Student: The target is a glutaredoxin family protein from Bacilli: MKVLFYTKDHCSLCDDAMAFLYMLERDFHFDIEERDIYTNDTWLAEYQLRIPVVEVNGEQLDCEGMSYEALADLLKRAAHE

The starting binder is an antibody Fv: VH: QVQLVQSGAEVKKPGASVKVSCKGSGYSNTLLLIHWVRQAPGQRLEWIGEILLINLEAKYNQKFKGRVTLTVDISASTAYMELSSLRSEDTAVYYCARQDLKTPLIVLDIWGQGTLVTVSS VL: DVVMTQSPLSLPVTPGEPASISCRSSQSLRSFFGEYLLNWYLQKPGQSPQLLIYGASNRFSGVPDRFSGSGSGTDFTLKISRVEAEDVGVYYCMQSRHVPYTFGQGTKVEIK

A model of the two together, with the target as the first chain:
């Protein structure tokens, strides 16, 4: 499966989400596309108040819902589909 | 200030078990992995396994399947490796080492001083 | 298991001269995140291993800039631009992409 990761430099919550994804690659097979929101005006406009955002199959998990368990559940649902 | 302090050297007979301790700090930070690695005399380093503190799940090198158990006592800030059914080939220095998942590319950045386990009849 | 092969296994050097150590893996060490999960360690005589390089090319905190790592895929190199007496010991590469994690045979660097 493909995982879109909207992030920026100097973002501790983004670093936490990346750590969770590194742990979860042991349990799930996915490719990550990292998207630095400061390299794209559309991403910056949409995500600057929501990062980190992880998107799989159009479903998003943002900073308000980010946890290891929530991210694992997102990947589990995506793998089941 | 981050140190891993291991228990002292052990001499065991074949068929016995050994339990090596690894006392550290910050074990209440559940974003840690504790790894175990051994080195037989004149041999390369060999990874034994790891334990993830967020859920206390262990992964093992299958070479040791059924003989090794990794545990952590969080309140005592101590990790343990128990190896059973010891053979002379298990004579080695046993190390604990850590990985902080905040920096997941940095693997085995802090090592214990090592524990010599000698298995002889 | 992923086989890690180092060369040379013994590397006598003159102080102030460069040194280069090769590490090859039997499988790609590229993670799904695009990083290479290849680390370098130095084990000085009588000591525990210490981390030098992580992610193939990143110097760990406190490691002198005479140490550098490079490579991709299955082929990796550690270079020491000018060897000093304190650099003697056994150098190991390690992969953490595949379980079990595996080390190279070690390269013994010593002053000739």
């Amino acid at each position: 499966m493909k995982v879109l990761f909207y992030t920026k430099d100097h973002c501790s919550l983004c670093d936490d989400a990346m750590a969770f994804l590194y742990m979860l690659e042991r349990d799930f097979h996915f490719d990550i596309e990292e998207r630095d929101i400061y390299t794209n005006d559309t991403w910056l406009a949409e995500y600057q108040l929501r990062i980190p955002v992880v998107e799989v199959n159009g479903e998003q998990l943002d900073c308000e819902g980010m946890s290891y368990e929530a991210l694992a559940d997102l990947l589990k649902r995506a793998a089941h589909e | 200030q981050v140190q891993l302090v291991q228990s002292g050297a052990e001499v065991k007979k074949p068929g016995a078990s050994v339990k090596v301790s690894c006392k550290g700090s910050g074990y209440s930070n559940t974003l840690l992995l504790i790894h175990w690695v051994r080195q037989a005399p004149g041999q390369r380093l060999e990874w034994i396994g790891e334990i993830l503190l967020i859920n206390l799940e262990a992964k093992y090198n299958q070479k040791f399947k059924g003989r090794v158990t990794l545990t952590v006592d969080i309140s005592a800030s101590t990790a343990y490796m128990e190896l059973s059914s010891l053979r002379s080939e298990d004579t080695a220095v046993y190390y604990c080492a850590r990985q902080d998942l905040k920096t997941p590319l940095i693997v085995l950045d802090i090592w214990g001083q090592g524990t010599l386990v000698t298995v002889s009849s | 298991d992923v086989v890690m092969t180092q060369s040379p296994l013994s590397l006598p050097v003159t102080p102030g001269e460069p040194a280069s150590i090769s590490c090859r893996s039997s499988q790609s060490l590229r993670s799904f995140f695009g990083e290479y999960l290849l680390n370098w360690y130095l084990q000085k005589p009588g000591q525990s291993p210490q981390l030098l390089i992580y992610g193939a090319s990143n110097r760990f905190s406190g490691v002198p800039d005479r140490f550098s790592g490079s490579g991709s895929g299955t082929d990796f190199t550690l270079k020491i631009s000018r060897v000093e007496a304190e650099d003697v010991g056994v150098y190991y590469c390690m992969q953490s992409r595949h379980v079990p994690y595996t080390f190279g045979q070690g390269t013994k660097v010593e002053i000739k």

Where do they meet?

Tutor: Mainly on a helical target surface spanning D16 to R26, along with Y68 and the strand residues F30 and I32. Target residues have no prefix; H: and L: mark the antibody's heavy and light chains, each numbered sequentially. All structures and binding effects here are computed, not measured in a laboratory.

Student: Each round modifies the incumbent, the best design so far. Classify L:S31G as affinity-enhancing, affinity-reducing or neutral.

Tutor: Predicted neutral. This CDR-L1 serine only grazes Y22 and E25, and glycine still grazes E25, so there seems little to lose. The start remains the incumbent.

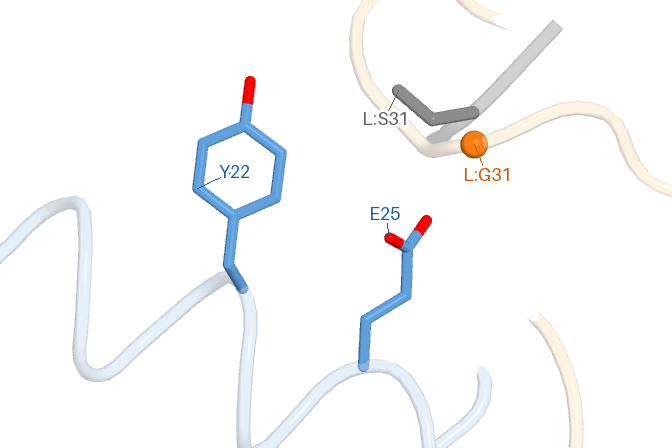
L:S31G, with the old side chain gray, the new residue orange, and target Y22 and E25 blue. Dashes in these pictures mark polar contacts in a single prediction; only those that persist from model to model count as bonds in the text.

Student: Would H:L52F be a stronger or weaker candidate?

Tutor: Far stronger, the predictions suggest. The CDR-H2 leucine has no consistent contact, whereas phenylalanine rests against Y68. Its larger ring probably bridges a gap to the tyrosine. This variant becomes the incumbent.

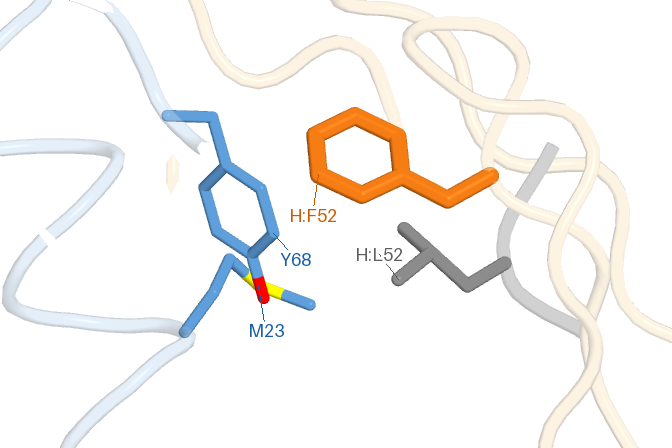
H:L52F with target M23 and Y68.

Student: Say whether H:L105Y + L:F32Q + L:F33W + L:E35N raises binding.

Tutor: It doesn't; predicted binding falls sharply. L:Q32 adds hydrogen bonds and L:W33 still lies against Y22, but H:Y105 and L:N35 lose touch with that ring. Packing by H:K59 against R26 and L:R97 against E25 also goes. The losses may outweigh the new bonds, though no single substitution can be blamed.

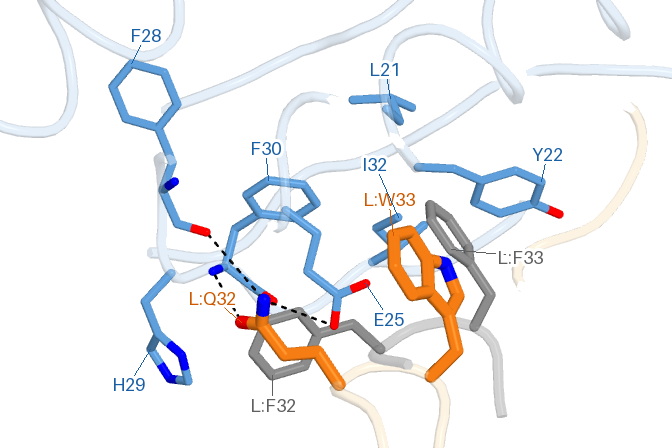
L:F32Q and L:F33W with target L21, Y22, E25, F28, H29, F30 and I32.

Student: How does H:L33M + H:L101I + L:S96T + L:R97D affect the thermodynamic favourability of binding?

Tutor: It is predicted to go far down, with no reliable bound arrangement. In the incumbent, both leucines contact M23, L:S96 brushes R26, and L:R97 meets E25. Aspartate near E25 could be repelled, and the fit around M23 could suffer too.

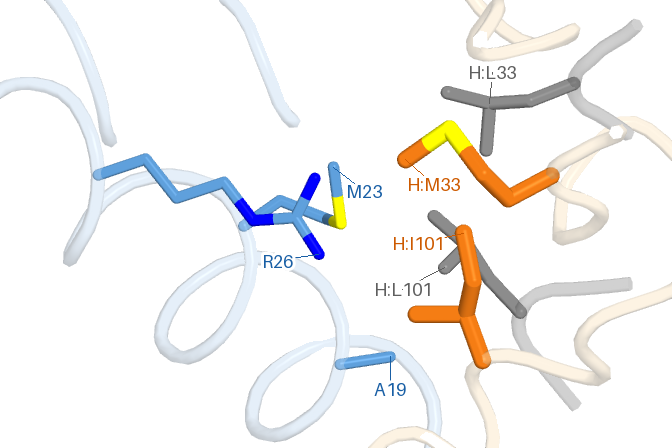
H:L101I and H:L33M with target A19, M23 and R26.

Student: Judge H:L33V + L:F33W + L:V99K + L:Y101Q: does binding drop?

Tutor: Yes, modelled binding drops steeply, and the antibody's placement is uncertain. The original residues contact M23, M18, Y22 and R26. Since L:V99 sits against R26 and L:Y101 hydrogen-bonds to it, one possible cause is adding positive charge there while replacing a bonding partner.

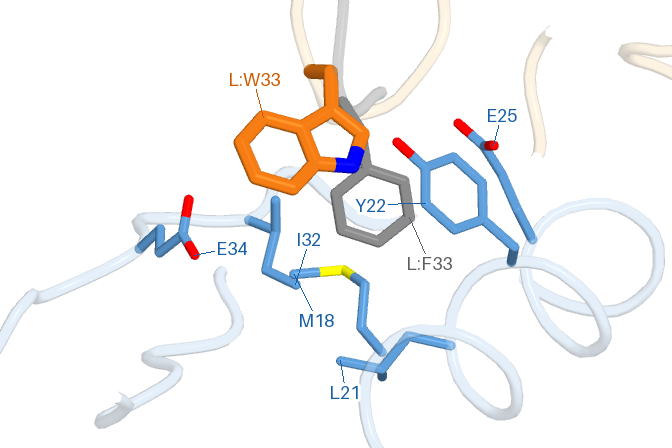
L:F33W with target M18, L21, Y22, E25, I32 and E34.

Student: Does H:P104L + L:L37D make it bind better?

Tutor: No, it is expected to bind much worse, and no trustworthy complex emerges. H:P104 fits against A19 and Y22 and may stiffen CDR-H3. L:L37 has no stable target contact, though a charge there could disturb its loop. Either might be responsible.

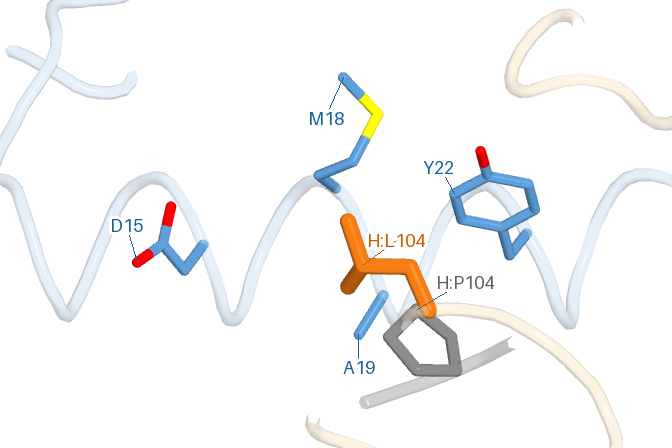
H:P104L overlaid on the incumbent's pose, with target D15, M18, A19 and Y22.

Student: How would you classify L:F32D?

Tutor: Strongly affinity-reducing in the prediction, leaving the binding geometry unresolved. Phenylalanine lies against E25 and F30, and its backbone hydrogen-bonds to E25. Aspartate removes that nonpolar surface and puts negative charge near a glutamate, both plausible costs.

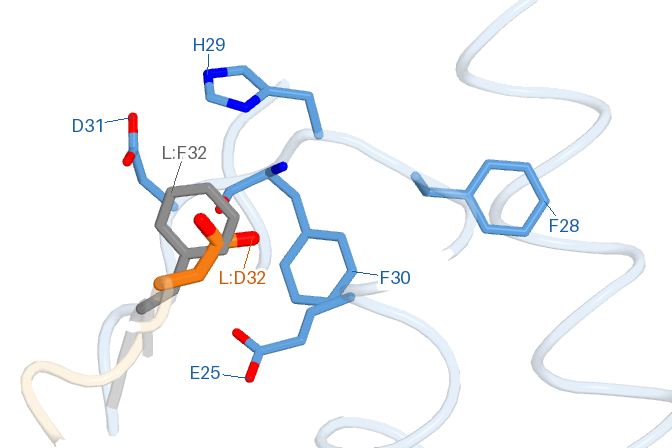
L:F32D overlaid on the incumbent's pose, with target E25, F28, H29, F30 and D31.

Student: Is H:F52L + H:N55P + L:F32D + L:R97Y a stronger or weaker candidate?

Tutor: Much weaker, as computed, with no dependable pose. It gives up the ring against Y68 and repeats L:F32D, each unfavourable separately. The effects of replacing H:N55, near Y68 and E69, and L:R97, against E25, cannot be separated out.

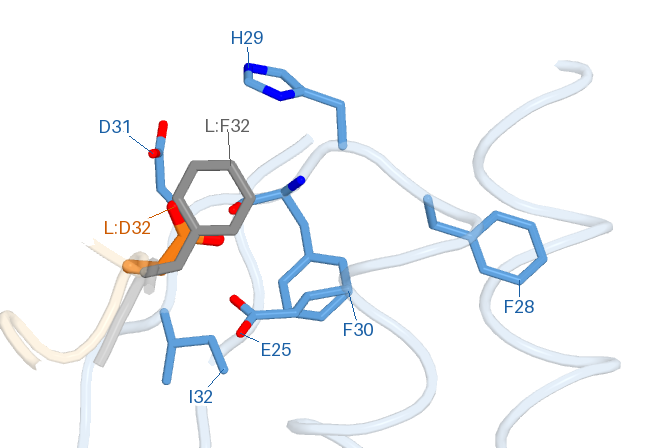
L:F32D overlaid on the incumbent's pose, with target E25, F30 and I32 among those shown.

Student: Does H:L31R + H:F52Y + H:I54L + L:E35L raise binding?

Tutor: It doesn't; it greatly lowers predicted binding. H:R31 trades leucine's contact with F20 for a salt bridge to D16, while H:K102 loses its own bridge there. H:Y52 keeps Y68 and L:L35 still skims Y22, but H:L54 leaves F20 and Y68. The variant seems to sacrifice hydrophobic packing while merely swapping D16's partner.

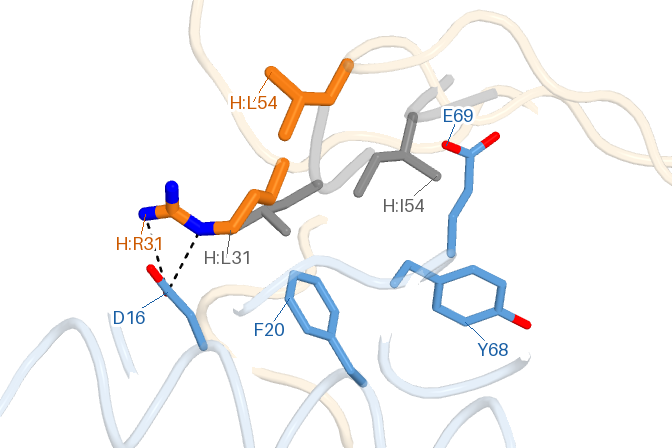
H:I54L and H:L31R with target D16, F20, Y68 and E69.

Student: What does H:F52R do to the favourability of binding?

Tutor: The computed favourability falls a long way. Arginine reaches M23 and forms a salt bridge with D27, but abandons Y68 and sits close to the positive R26. H:L33 also loses M23, and L:F32 its backbone bond to E25. The new bridge apparently cannot repay all that.

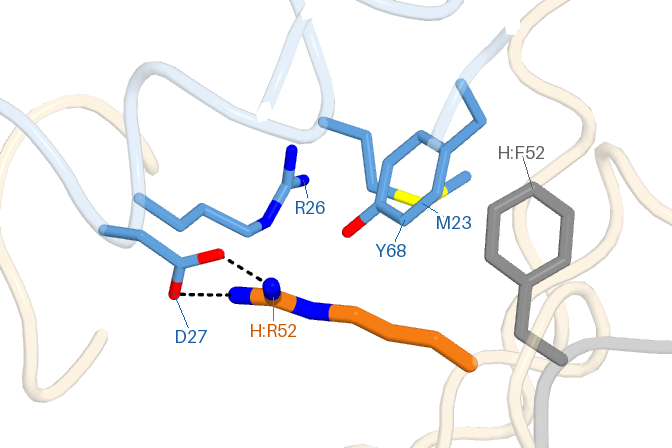
H:F52R with target M23, R26, D27 and Y68.

Student: Judge H:L33I + H:L105D + L:S31G + L:R97V: does binding drop?

Tutor: Yes, a large drop is predicted, and the antibody shifts. H:I33 meets Y22 instead of M23, H:D105 and L:G31 lose contact, and L:V97 hardly reaches E25. Heavy-chain packing against F20 and Y68 is lost too, suggesting a widespread loss of fit.

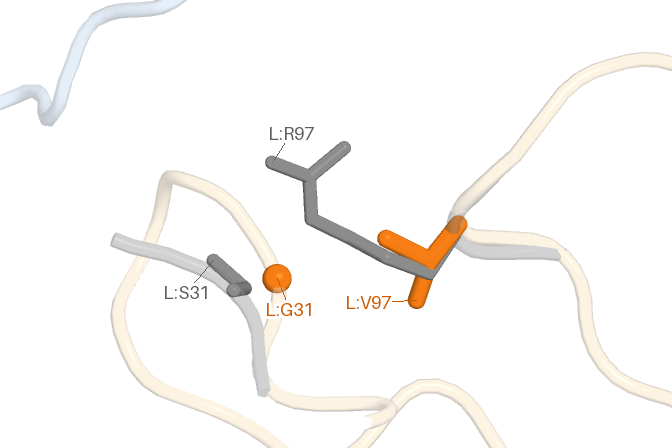
L:R97V and L:S31G, with the old binder overlaid on the new pose and no target residue close enough to draw.

Student: Does H:I54L + L:F33R make it bind better?

Tutor: Yes, predicted binding goes up. H:L54 retains F20 and Y68. L:R33 keeps phenylalanine's contacts with M18 and Y22 and adds a salt bridge to E34; arginine's long stem and charged tip plausibly suit this mixed patch. L:E35 also gains a hydrogen bond to Y22, and H:F52 reaches M23. The credit belongs to the pair, and both join H:L52F in the incumbent.

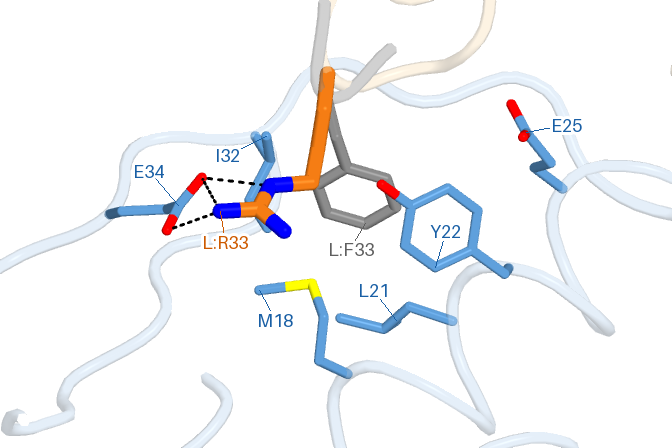
L:F33R with target M18, L21, Y22, E25, I32 and E34.

Student: Classify H:K102Y + H:P104W + L:R33H + L:V99Q.

Tutor: Predicted to be strongly affinity-reducing. H:Y102 replaces the D16 salt bridge with a hydrogen bond and packing, L:H33 loses E34 and M18, and L:Q99 only brushes R26. H:W104 gains a hydrogen bond to Y22, but L:E35 loses its own. The missing charge pairs are a likely contributor.

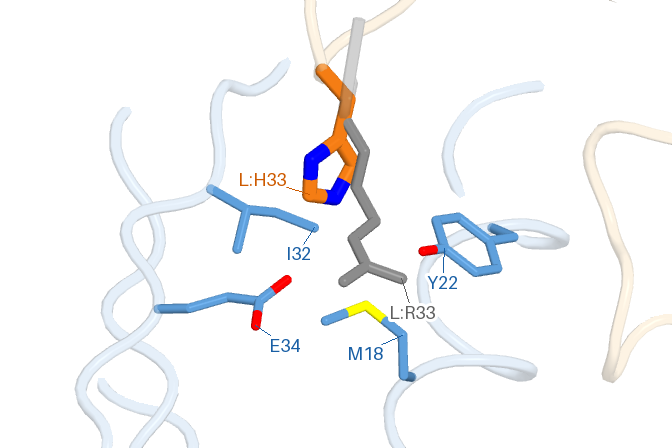
L:R33H with target M18, Y22, I32 and E34.

Student: Would H:L31I + H:P104L + L:R33W + L:L37F be stronger or weaker?

Tutor: Far weaker, by prediction, with no credible placement. The incumbent has H:L31 against D16 and F20, H:P104 against Y22, and L:L37 just reaching E25. Tryptophan cannot reproduce L:R33's bridge to E34. Replacing the proline again accompanies a loss, though always alongside other substitutions.

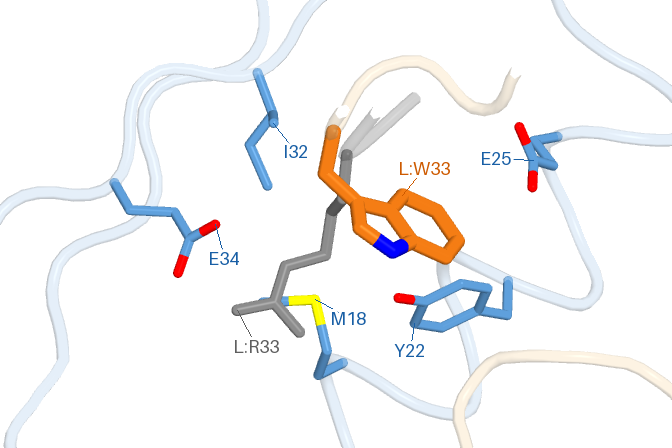
L:R33W overlaid on the incumbent's pose, with target M18, Y22, E25, I32 and E34.

Student: Say whether H:L54A raises binding.

Tutor: It doesn't; modelled binding is about flat. Alanine loses F20 and Y68, while H:N55 picks up E69 and H:L105 picks up Y22. Either these compensate or the leucine contributes little. The incumbent keeps H:L54.

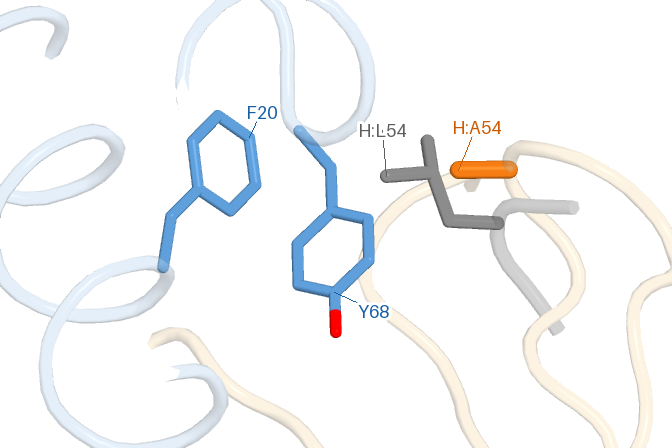
H:L54A with target F20 and Y68.

Student: How is binding favourability affected by L:E35D?

Tutor: It is computed to be essentially unaffected. The shorter aspartate stops packing against Y22 but preserves the hydrogen bond, suggesting that this packing is dispensable. L:E35 stays.

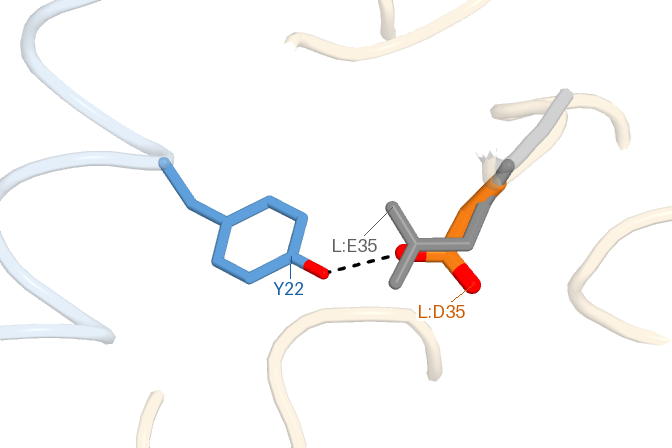
L:E35D with target Y22.

Student: Judge L:S31G + L:F32I + L:V99I + L:Y101F: does binding drop?

Tutor: No, predicted binding climbs, and this becomes the incumbent. L:I32 loses M18 but keeps phenylalanine's other contacts and adds a backbone-to-backbone hydrogen bond with target I32. Neighbouring L:G31, scarcely in contact itself, may help the loop adjust. L:I99 stays against R26; L:F101 cannot hydrogen-bond to that arginine, but H:Q99 now does. L:R97 loses its bond to the E25 backbone. No substitution's share of the gain is isolated.

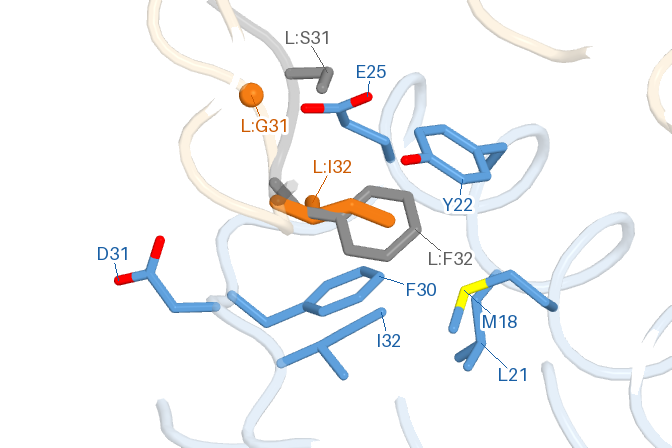
L:F32I and L:S31G with target M18, L21, Y22, E25, F30, D31 and I32.

Student: Which design ranks highest overall?

Tutor: The one carrying H:L52F + H:I54L + L:S31G + L:F32I + L:F33R + L:V99I + L:Y101F. Its interface is confidently modelled, and its predicted binding is far better than the start's: VH: QVQLVQSGAEVKKPGASVKVSCKGSGYSNTLLLIHWVRQAPGQRLEWIGEIFLLNLEAKYNQKFKGRVTLTVDISASTAYMELSSLRSEDTAVYYCARQDLKTPLIVLDIWGQGTLVTVSS VL: DVVMTQSPLSLPVTPGEPASISCRSSQSLRGIRGEYLLNWYLQKPGQSPQLLIYGASNRFSGVPDRFSGSGSGTDFTLKISRVEAEDVGVYYCMQSRHIPFTFGQGTKVEIK

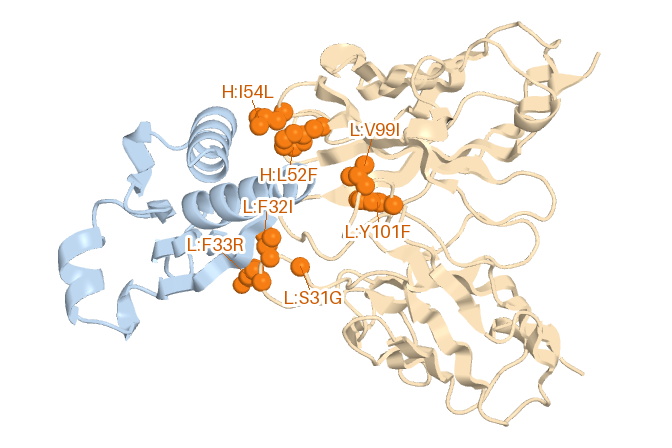
The final complex, with the target pale blue, the binder pale orange, and side chains that differ from the start as orange spheres.

Student: What does this target want from a binder?

Tutor: The predictions favour nonpolar packing bordered by complementary charges. The clearest evidence supports phenylalanine at H:52, against Y68 and M23, and a hydrophobic residue at L:32, between the target's helix and strand. H:L31, H:L33, H:L101 and H:P104 cover A19, F20, Y22 and M23, although their individual importance is less certain.

Around that core, the favoured design pairs H:K102 with D16, H:K59 with D27, L:R97 with E25, L:R33 with E34, and H:E50 with R26, which also rests against the nonpolar L:I99. There is room for variation at H:54 and L:31, and either acidic residue serves at L:35.

The predictions argue against aspartate at L:32, against arginine or leucine at H:52 and, more tentatively, against replacing H:P104 or placing other like charges beside E25 and R26. They favour a new salt bridge when the surrounding packing survives.